The target, a carrier domain-containing protein: MGLDTVELVICIEKEFAIHIADQDAAQIFTVGQLCAYIELCQFTAHGFAVASQDSIYRRVVQILVGEFGIPAKKINRSARFIDDLGLD

The starting binder, a nanobody (VHH): EVQLVESGGGLVQTGGSLRLSCTASGSISSFKSMGWYRQVPGTQYELVAGIASTGAISYEDSVKGRFTISRDNAKNTLYLQMNSLKPEDTGMYYCAGILKGGRGFSWGQGTQVTVSS

Modelled complex:
């Protein structure tokens, strides 16, 4: 796991107030899977989905653009963090 | 590690019904929460229905009244009963779950649901 992926996990944990165990992170390969994981974590904690899927997606995109400099045009829910977006 | 395998997808006409099954390789009671996700082509995964070990159940607004999530601990199976299907329900459906005790996250390979008009 490279520095970019570790840093992304930290940013996501802070943004959404969740914990992502290392073994969970190892099974999340796309932007869409990350959003789905975040939603399930919120449901697990609160008994309902706190934020909409679009809200979660926009906040994840903001982190990828803002913290990692990834062009917004490269980001979609099918995008793979390593193969498509170039994180290591 | 607990594996999840989905089944029950297929081609169905508008107004039809399908029941999806998600079978766990271990005990389904090992999950703190589970859910059914669908990937709408080209746009997003969404949590269609979720069920927590606390008994809490949640549905996405567009499926309320039409879809029912349930589980059978004896069979280690999570179900999604989908009634009154619409073309908008077309997608790849995934079973996912968060294991108790920080033991990880499981995500199935998906089962295709196609609703024709």
């Amino acid at each position: 796991m490279g520095l970019d992926t570790v840093e992304l996990v930290i940013c996501i944990e802070k943004e959404f107030a969740i914990h992502i165990a290392d073994q969970d992170a190892a099974q999340i390969f796309t932007v869409g899977q990350l959003c789905a994981y975040i939603e399930l974590c919120q449901f697990t904690a609160h008994g309902f989905a706190v934020a909409s899927q679009d809200s979660i997606y926009r906040r994840v995109v903001q982190i990828l653009v803002g913290e990692f400099g990834i062009p917004a045009k490269k980001i979609n829910r099918s995008a793979r963090f390593i193969d498509d977006l170039g994180l290591d | 590690e607990v594996q999840l395998v989905e089944s029950g997808g297929g081609l169905v006409q508008t107004g039809g019904s399908l029941r999806l099954s998600c079978t766990a390789s271990g005990s389904i009671s090992s999950f703190k929460s589970m859910g059914w996700y669908r990937q709408v082509p080209g746009t997003q995964y969404e949590l269609v229905a979720g069920i927590a070990s606390t008994g809490a159940i949640s549905y996405e607004d567009s499926v309320k009244g039409r879809f029912t999530i349930s589980r059978d601990n004896a069979k280690n199976t999570l179900y999604l009963q989908m009634n009154s299907l619409k073309p908008e329900d077309t997608g790849m459906y995934y079973c996912a779950g968060i294991l108790k005790g920080g033991r990880g996250f499981s995500w199935g390979q998906g089962t295709q649901v196609t609703v024709s008009s």

The site on the target is mostly helical. It includes Gln23, Asp24 and Gln27, a stretch from Gly32 to Thr44, and Gln53, along with loop residues such as Ile28, Gly47, Arg77 and Ser78. Residues are numbered sequentially along each chain, so nanobody positions do not follow an antibody numbering scheme. All structures and binding effects here are computed, and none has been tested by experiment. Each variant is compared with the current lead. At first this is the starting nanobody, which has no reliably modeled position on the target and so no contacts that can be assigned.

The first variant combines G35I in CDR1, G50R in CDR2 and R103Y in CDR3. It is predicted to bind about as well as the start and is not kept. In its model, the binder's Ile35 rests against target Leu40, Arg50 forms a salt bridge with target Glu39 and leans on Phe43, and Tyr103 meets target Ala21 and Gln23. These are chemically sensible pairings, yet together they bring no net gain.

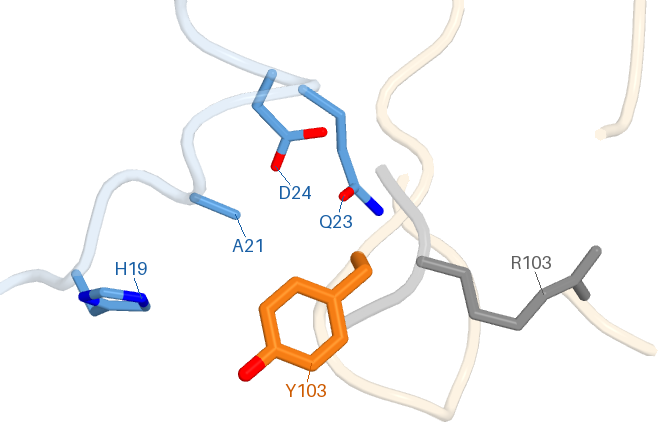
R103Y is shown near target His19, Ala21, Gln23 and Asp24, with the old side chain in gray, the new one in orange and target residues in blue. Each close-up shows one of several predicted models, with close polar atoms joined by dashes; the text goes by what most predictions agree on, which may be fewer bonds.

I51N replaces a hydrophobic CDR2 residue, with no known target partner, by a polar amide. Predicted binding is essentially unchanged, and the start remains the lead. The new asparagine only grazes target Phe43, probably too lightly to matter.

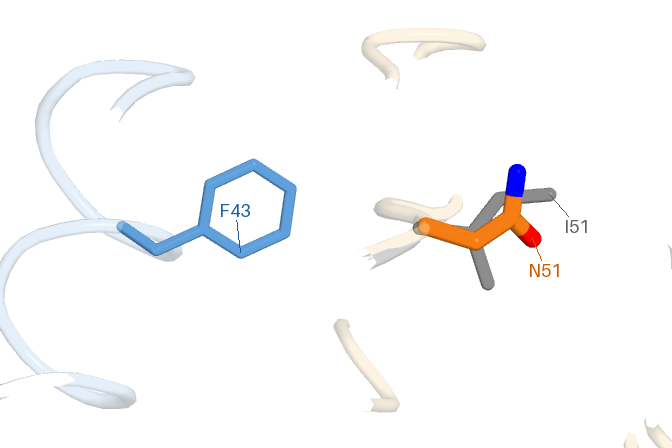
I51N is shown with target Phe43.

G104E puts an acidic side chain on a CDR3 glycine whose contacts are likewise undefined. The substitution is expected to hurt and is dropped. The variant has no dependable placement either, so contacts cannot explain the result, though the loop may rely on the flexibility or small size of glycine.

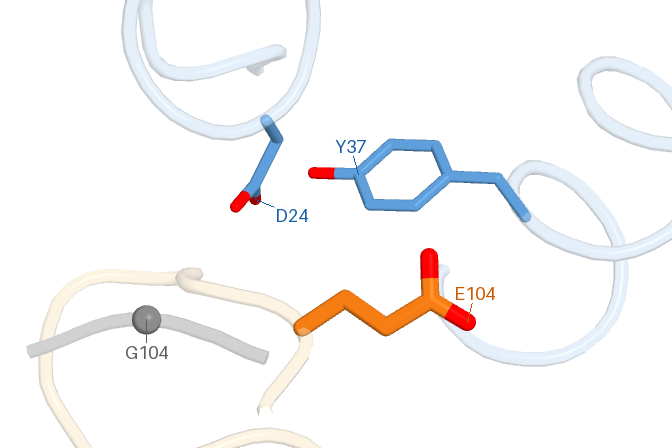
G104E is shown near target Asp24 and Tyr37, with the old binder laid onto the new pose.

G50Y adds a large aromatic ring in CDR2, at a glycine with no assigned contacts. It is predicted to make little difference, and the lead stays the same. The model still leaves the binding position uncertain, so no partner can be named for the tyrosine.

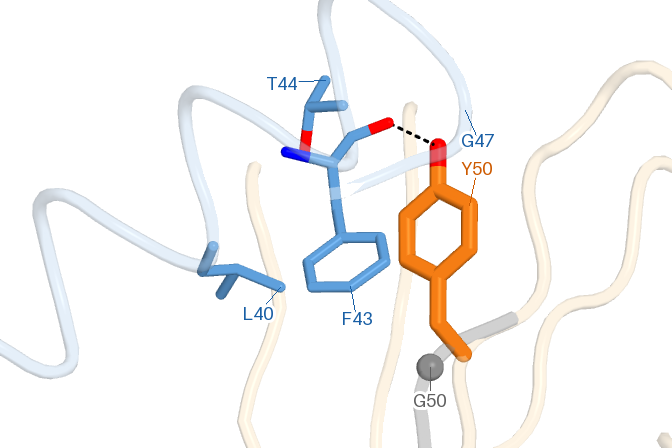
G50Y is shown with target Leu40, Phe43, Thr44 and Gly47.

I98A trims a CDR3 isoleucine, whose partners in the starting design are unknown, to a methyl group. This variant is predicted to bind worse and is set aside. It gives no trustworthy contacts, but the loss of hydrophobic bulk is a plausible cause.

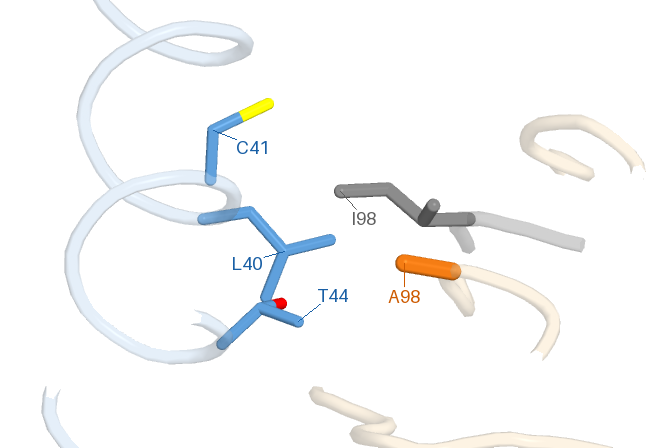
I98A is shown with target Leu40, Cys41 and Thr44.

I98D swaps the same isoleucine for a short, negatively charged side chain. The change is predicted to impair binding and is not retained. The complex again stays unresolved. Both alanine and aspartate remove much of the nonpolar surface, which suggests that something about the size or shape of isoleucine is useful here.

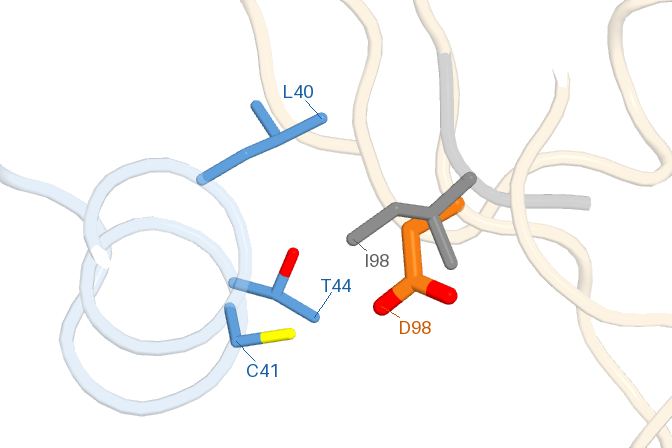
I98D is shown with target Leu40, Cys41 and Thr44.

S58F replaces a small polar CDR2 residue, without established contacts, by an aromatic one. The variant is predicted to bind better and becomes the current lead. The nanobody now takes up a defined position, with its Phe58 against target Phe43 and Ala49. Covering this nonpolar patch probably helps to anchor CDR2.

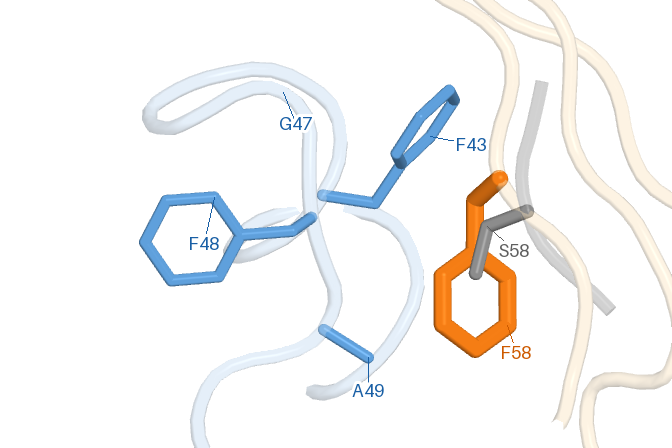
S58F is shown with target Phe43, Gly47, Phe48 and Ala49.

S30D introduces a negative charge at a CDR1 serine that has no consistent contact with the target. Binding is expected to stay much the same, and the substitution is not carried forward. The aspartate finds no lasting partner either, so the position seems to lie outside the interface.

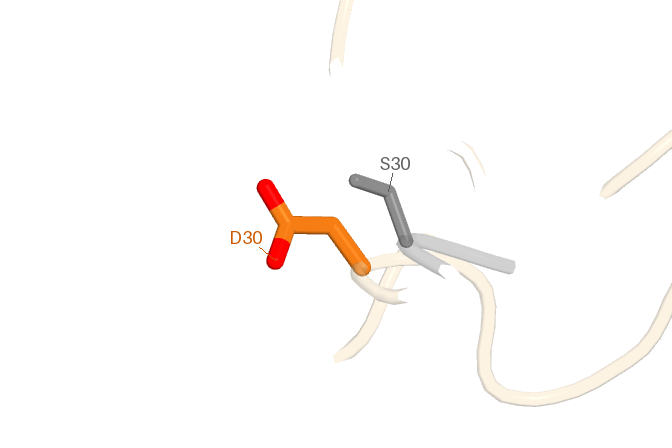
S30D is shown with no target residue close enough to be drawn.

K32R, G35I and G104Q are tried together. In the lead, the binder's Lys32 lies against target Thr44, Gly35 just brushes target Leu40, and the backbone of Gly104 forms a hydrogen bond with target Asp24. The combination is expected to hurt and is discarded. Its model loses the defined binding position. The earlier G104E result makes position 104 a suspect, but the three effects cannot be separated.

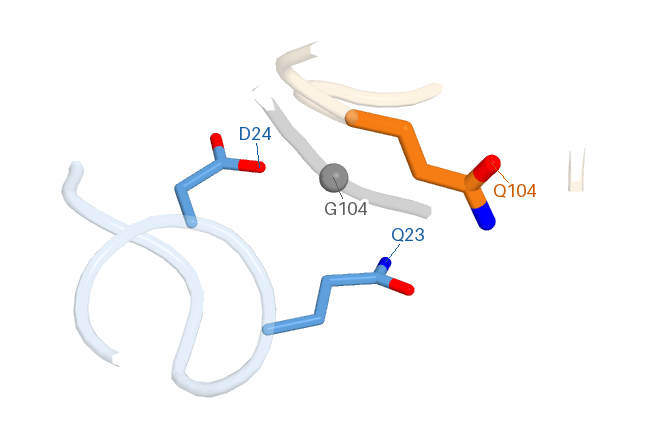
G104Q is shown with target Gln23 and Asp24.

K32L exchanges the lysine beside target Thr44 for a branched, uncharged residue. It is predicted to bind worse, so Lys32 stays. Leucine still reaches Thr44, and the backbone of the binder's Tyr45 gains a hydrogen bond to target Gln53. CDR3, however, loses contacts: Ile98 with target Tyr37, Gly104 with target Asp24, and Phe105 with target Ile28. The substitution may shift the whole nanobody, preserving the local contact at the expense of more distant ones.

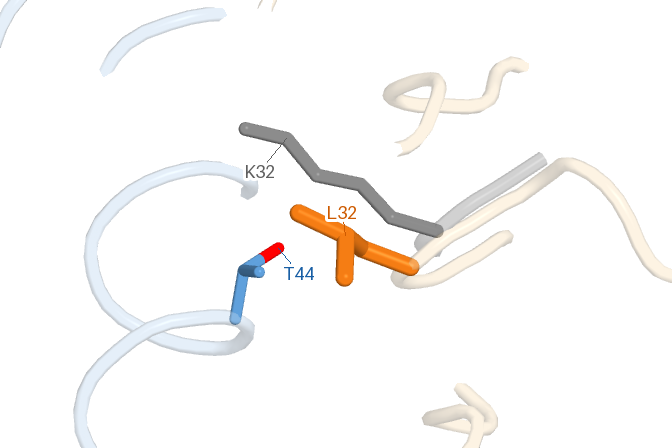
K32L is shown with target Thr44.

Another variant carries A52E, I98Y and F105M. In the lead, Ala52 of CDR2 touches target Phe43. In CDR3, Ile98 nestles among target Tyr37, Leu40 and Cys41, while Phe105 spreads across target Asp24, Gln27, Ile28 and Tyr37. The variant is predicted to bind far worse and is rejected. No reliable arrangement of the complex remains. A charge beside Phe43, a bulkier residue at 98 and the loss of the ring at 105 could each contribute.

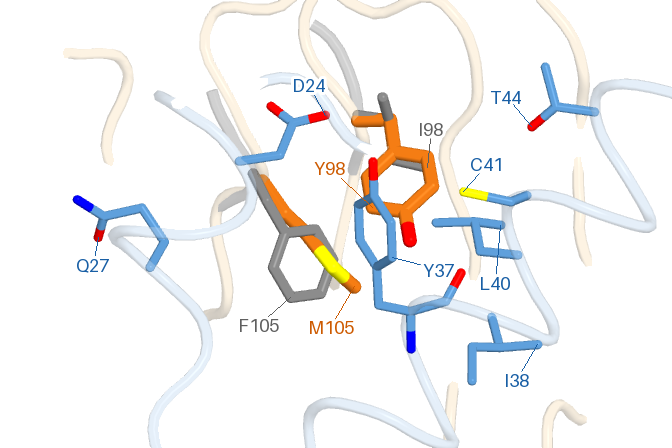
I98Y and F105M are shown near target Asp24, Gln27, Tyr37, Leu40 and Cys41, with the variant laid onto the earlier design's pose.

I98L keeps the size and hydrophobicity of the residue facing target Tyr37, Leu40 and Cys41, and only moves its branch point. Even so, it is predicted to impair binding, and isoleucine is retained. The model no longer settles on a binding position. Taken with the alanine and aspartate variants, this suggests that the particular shape of isoleucine, branched next to the backbone, matters beyond hydrophobicity alone.

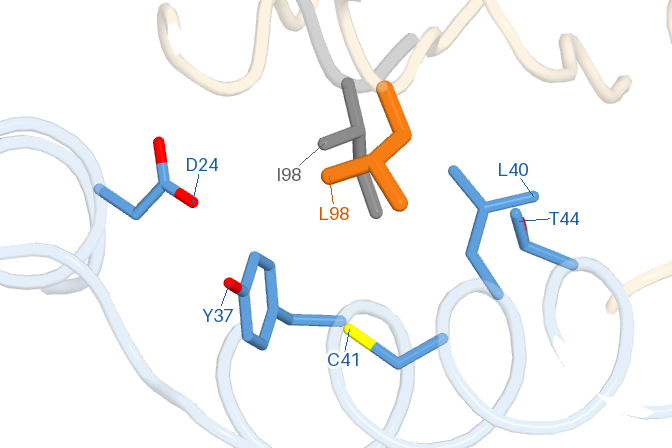
I98L is shown with target Tyr37, Leu40, Cys41 and Thr44.

G50S adds a small polar side chain where glycine makes only faint contact with target Phe43. Predicted binding holds level, and the lead is unchanged. Serine sits more fully against Phe43, and the binder's framework gains hydrogen bonds from Tyr37 to target Glu39, from Gln39 to target Ser78, and from the Leu47 backbone to target Gln53. Meanwhile, the binder's Ser33 parts from target Thr44 and its Leu47 from target Glu39. The gains and losses appear to cancel.

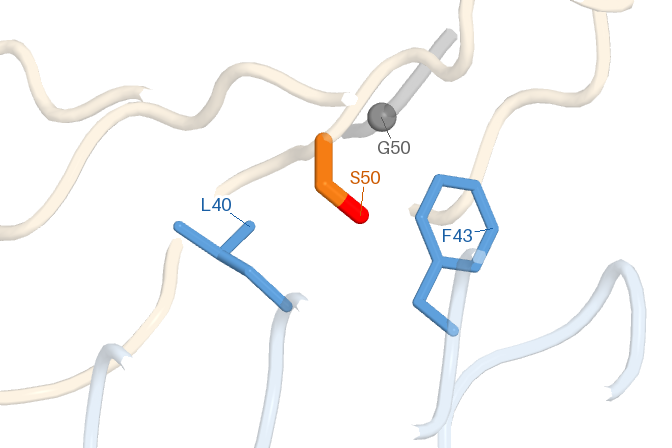
G50S is shown with target Leu40 and Phe43.

A56H places an imidazole ring at a CDR2 alanine that rests on target Phe43. The substitution is expected to hurt and is left out. The variant cannot be placed with confidence, so the cause is uncertain, but histidine may be too large or too polar for this spot.

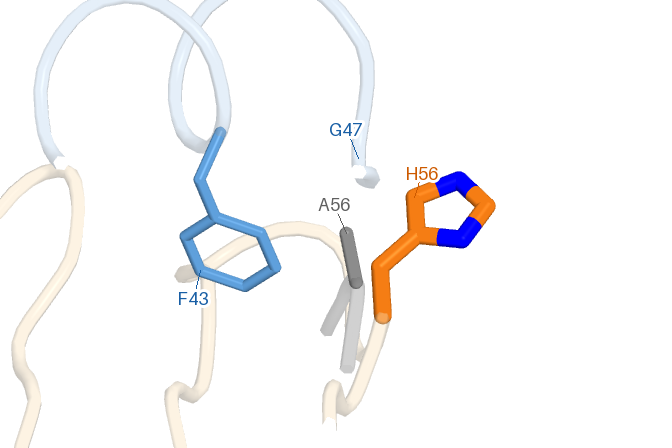
A56H is shown with target Phe43 and Gly47.

A96T enlarges an alanine at the base of CDR3 that only just reaches target Leu40. It is predicted to improve binding, and this design, carrying S58F and A96T, becomes the current lead. Threonine makes fuller contact with Leu40. Its short, branched side chain probably fills space that alanine leaves empty.

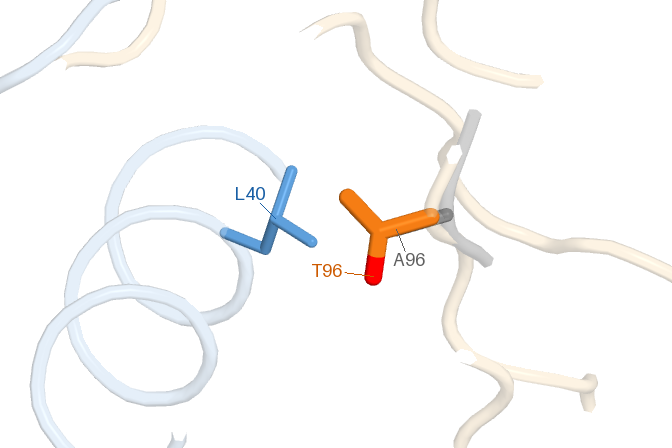
A96T is shown with target Leu40.

G104S adds a small side chain to the glycine whose backbone hydrogen-bonds with target Asp24. The variant is predicted to bind far worse and is not kept. The defined binding position disappears. Because neutral serine and charged glutamate are both unfavorable on their own, the likely problem is having a side chain at all, which could crowd the interface or prevent a backbone turn that glycine allows.

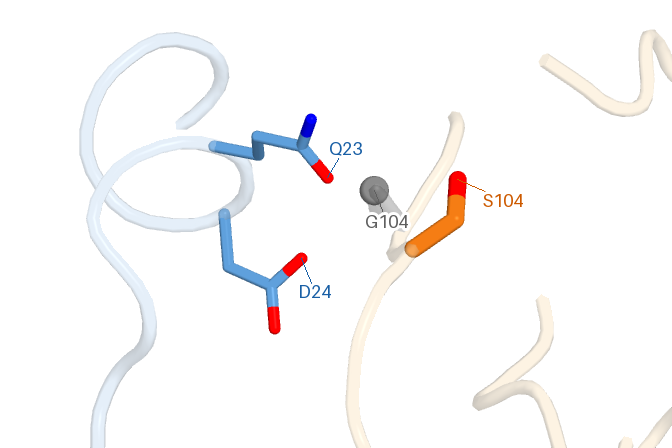
G104S is shown with target Gln23 and Asp24.

S33N, I98K and F105Y are made together. In the lead, Ser33 of CDR1 touches target Phe43 and hydrogen-bonds to Thr44. The binder's Ile98 contacts target Tyr37, Leu40 and Cys41, and its Phe105 covers target Asp24, Gln27, Ile28 and Tyr37. The set is predicted to impair binding severely and is dropped. Its model offers no dependable contacts. Placing a charged lysine in the largely nonpolar surroundings of position 98 is a likely cause, although this variant does not isolate it.

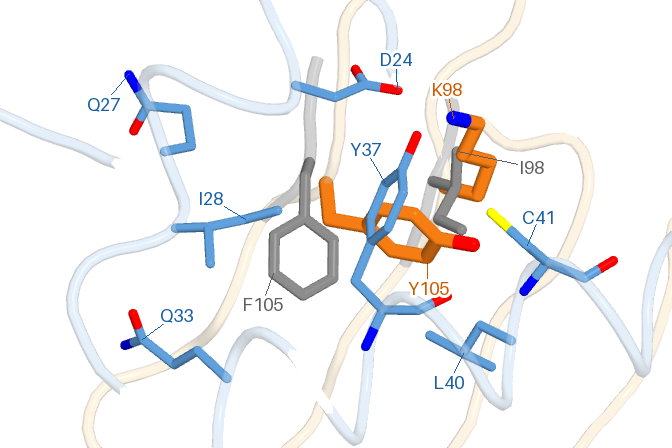
F105Y and I98K are shown near target Asp24, Gln27, Ile28, Tyr37, Leu40 and Cys41, with the variant laid onto the earlier design's pose.

S33A and F58P are combined with F105Y. Beforehand, the binder's Ser33 engages target Phe43 and Thr44, Phe58 lies on target Phe43 and Ala49, and Phe105 spans target Asp24, Gln27, Ile28 and Tyr37. This variant is predicted to bind better and takes over as the lead. Ala33 gives up the hydrogen bond to Thr44 and meets target Leu40, while Pro58 keeps a nonpolar contact with Phe43. Tyr105 retains the partners of phenylalanine, adds target Gln33, and hydrogen-bonds to the backbone of target Gln33 and Tyr37.

Elsewhere, the binder's Gln39 and Gln44 gain hydrogen bonds to target Ser78 and Arg77, respectively, and its Leu47 moves from target Glu39 to Phe43. The binder's Tyr37 loses a hydrogen bond to the backbone of target Ala36, and Ile98 no longer touches target Cys41. The new tyrosine hydroxyl is an attractive explanation for the gain, but no substitution can be credited alone. F105Y also appears in the preceding variant, so its companions or their interplay with it probably account for the opposite outcomes.

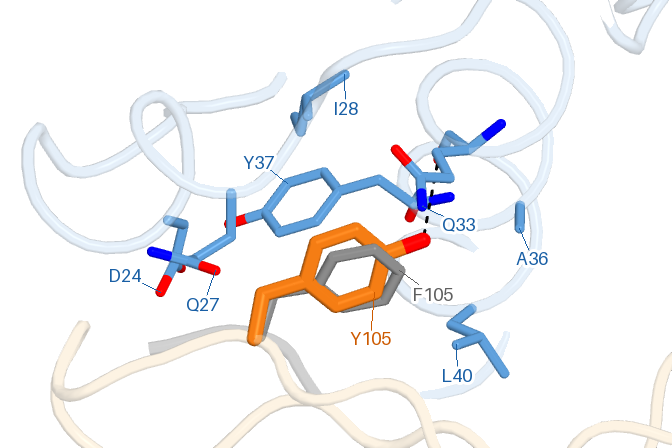
F105Y is shown with target Asp24, Gln27, Ile28, Gln33, Ala36, Tyr37 and Leu40.

The best design overall carries S33A, S58P, A96T and F105Y relative to the start. It is predicted to bind far better than the starting nanobody, and its interface is modeled with moderate confidence.

Its sequence: EVQLVESGGGLVQTGGSLRLSCTASGSISSFKAMGWYRQVPGTQYELVAGIASTGAIPYEDSVKGRFTISRDNAKNTLYLQMNSLKPEDTGMYYCTGILKGGRGYSWGQGTQVTVSS

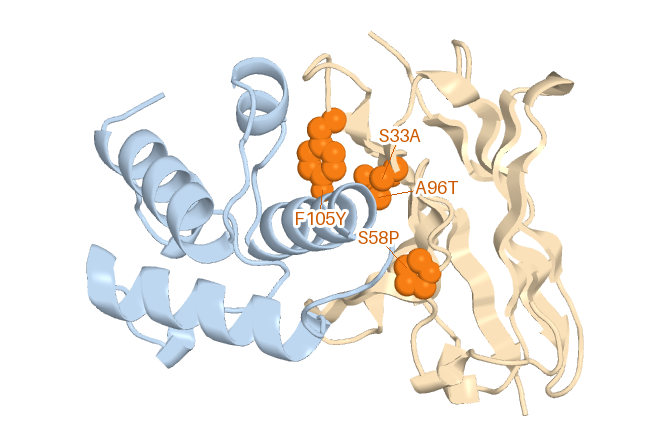
The whole final complex is shown with the target in pale blue, the binder in pale orange and the side chains that differ from the start as orange spheres.

For this target, the predictions favor a closely fitted CDR3. That means isoleucine at binder position 98 against target Tyr37 and Leu40, glycine at 104 with its backbone bonded to target Asp24, and an aromatic ring at 105 between target Asp24, Gln27, Ile28 and Tyr37. Tyrosine at 105 can also reach the target backbone. At 96, threonine is preferred to alanine.

Around target Leu40, Phe43, Thr44 and Gly47, the best model uses compact, mostly nonpolar binder residues: alanine at 33, 52 and 56, and proline at 58, where phenylalanine also improves on serine. The binder's Lys32 and Thr54 meet target Thr44, and Thr54 also hydrogen-bonds to the backbone of target Phe43. The framework extends the interface, with binder Tyr37 bonding to target Glu39, Gln39 through Tyr45 engaging target Arg77 and Ser78, Leu47 reaching target Phe43 and Gln53, and Trp107 lying on target Gln33 and Ala36. These framework contacts are not tested by substitution.

The changes tried at binder positions 30, 50 and 51 make little predicted difference. The predictions argue against adding a side chain at 104, replacing Ile98 even with leucine, putting histidine at 56, or trading Lys32 for leucine.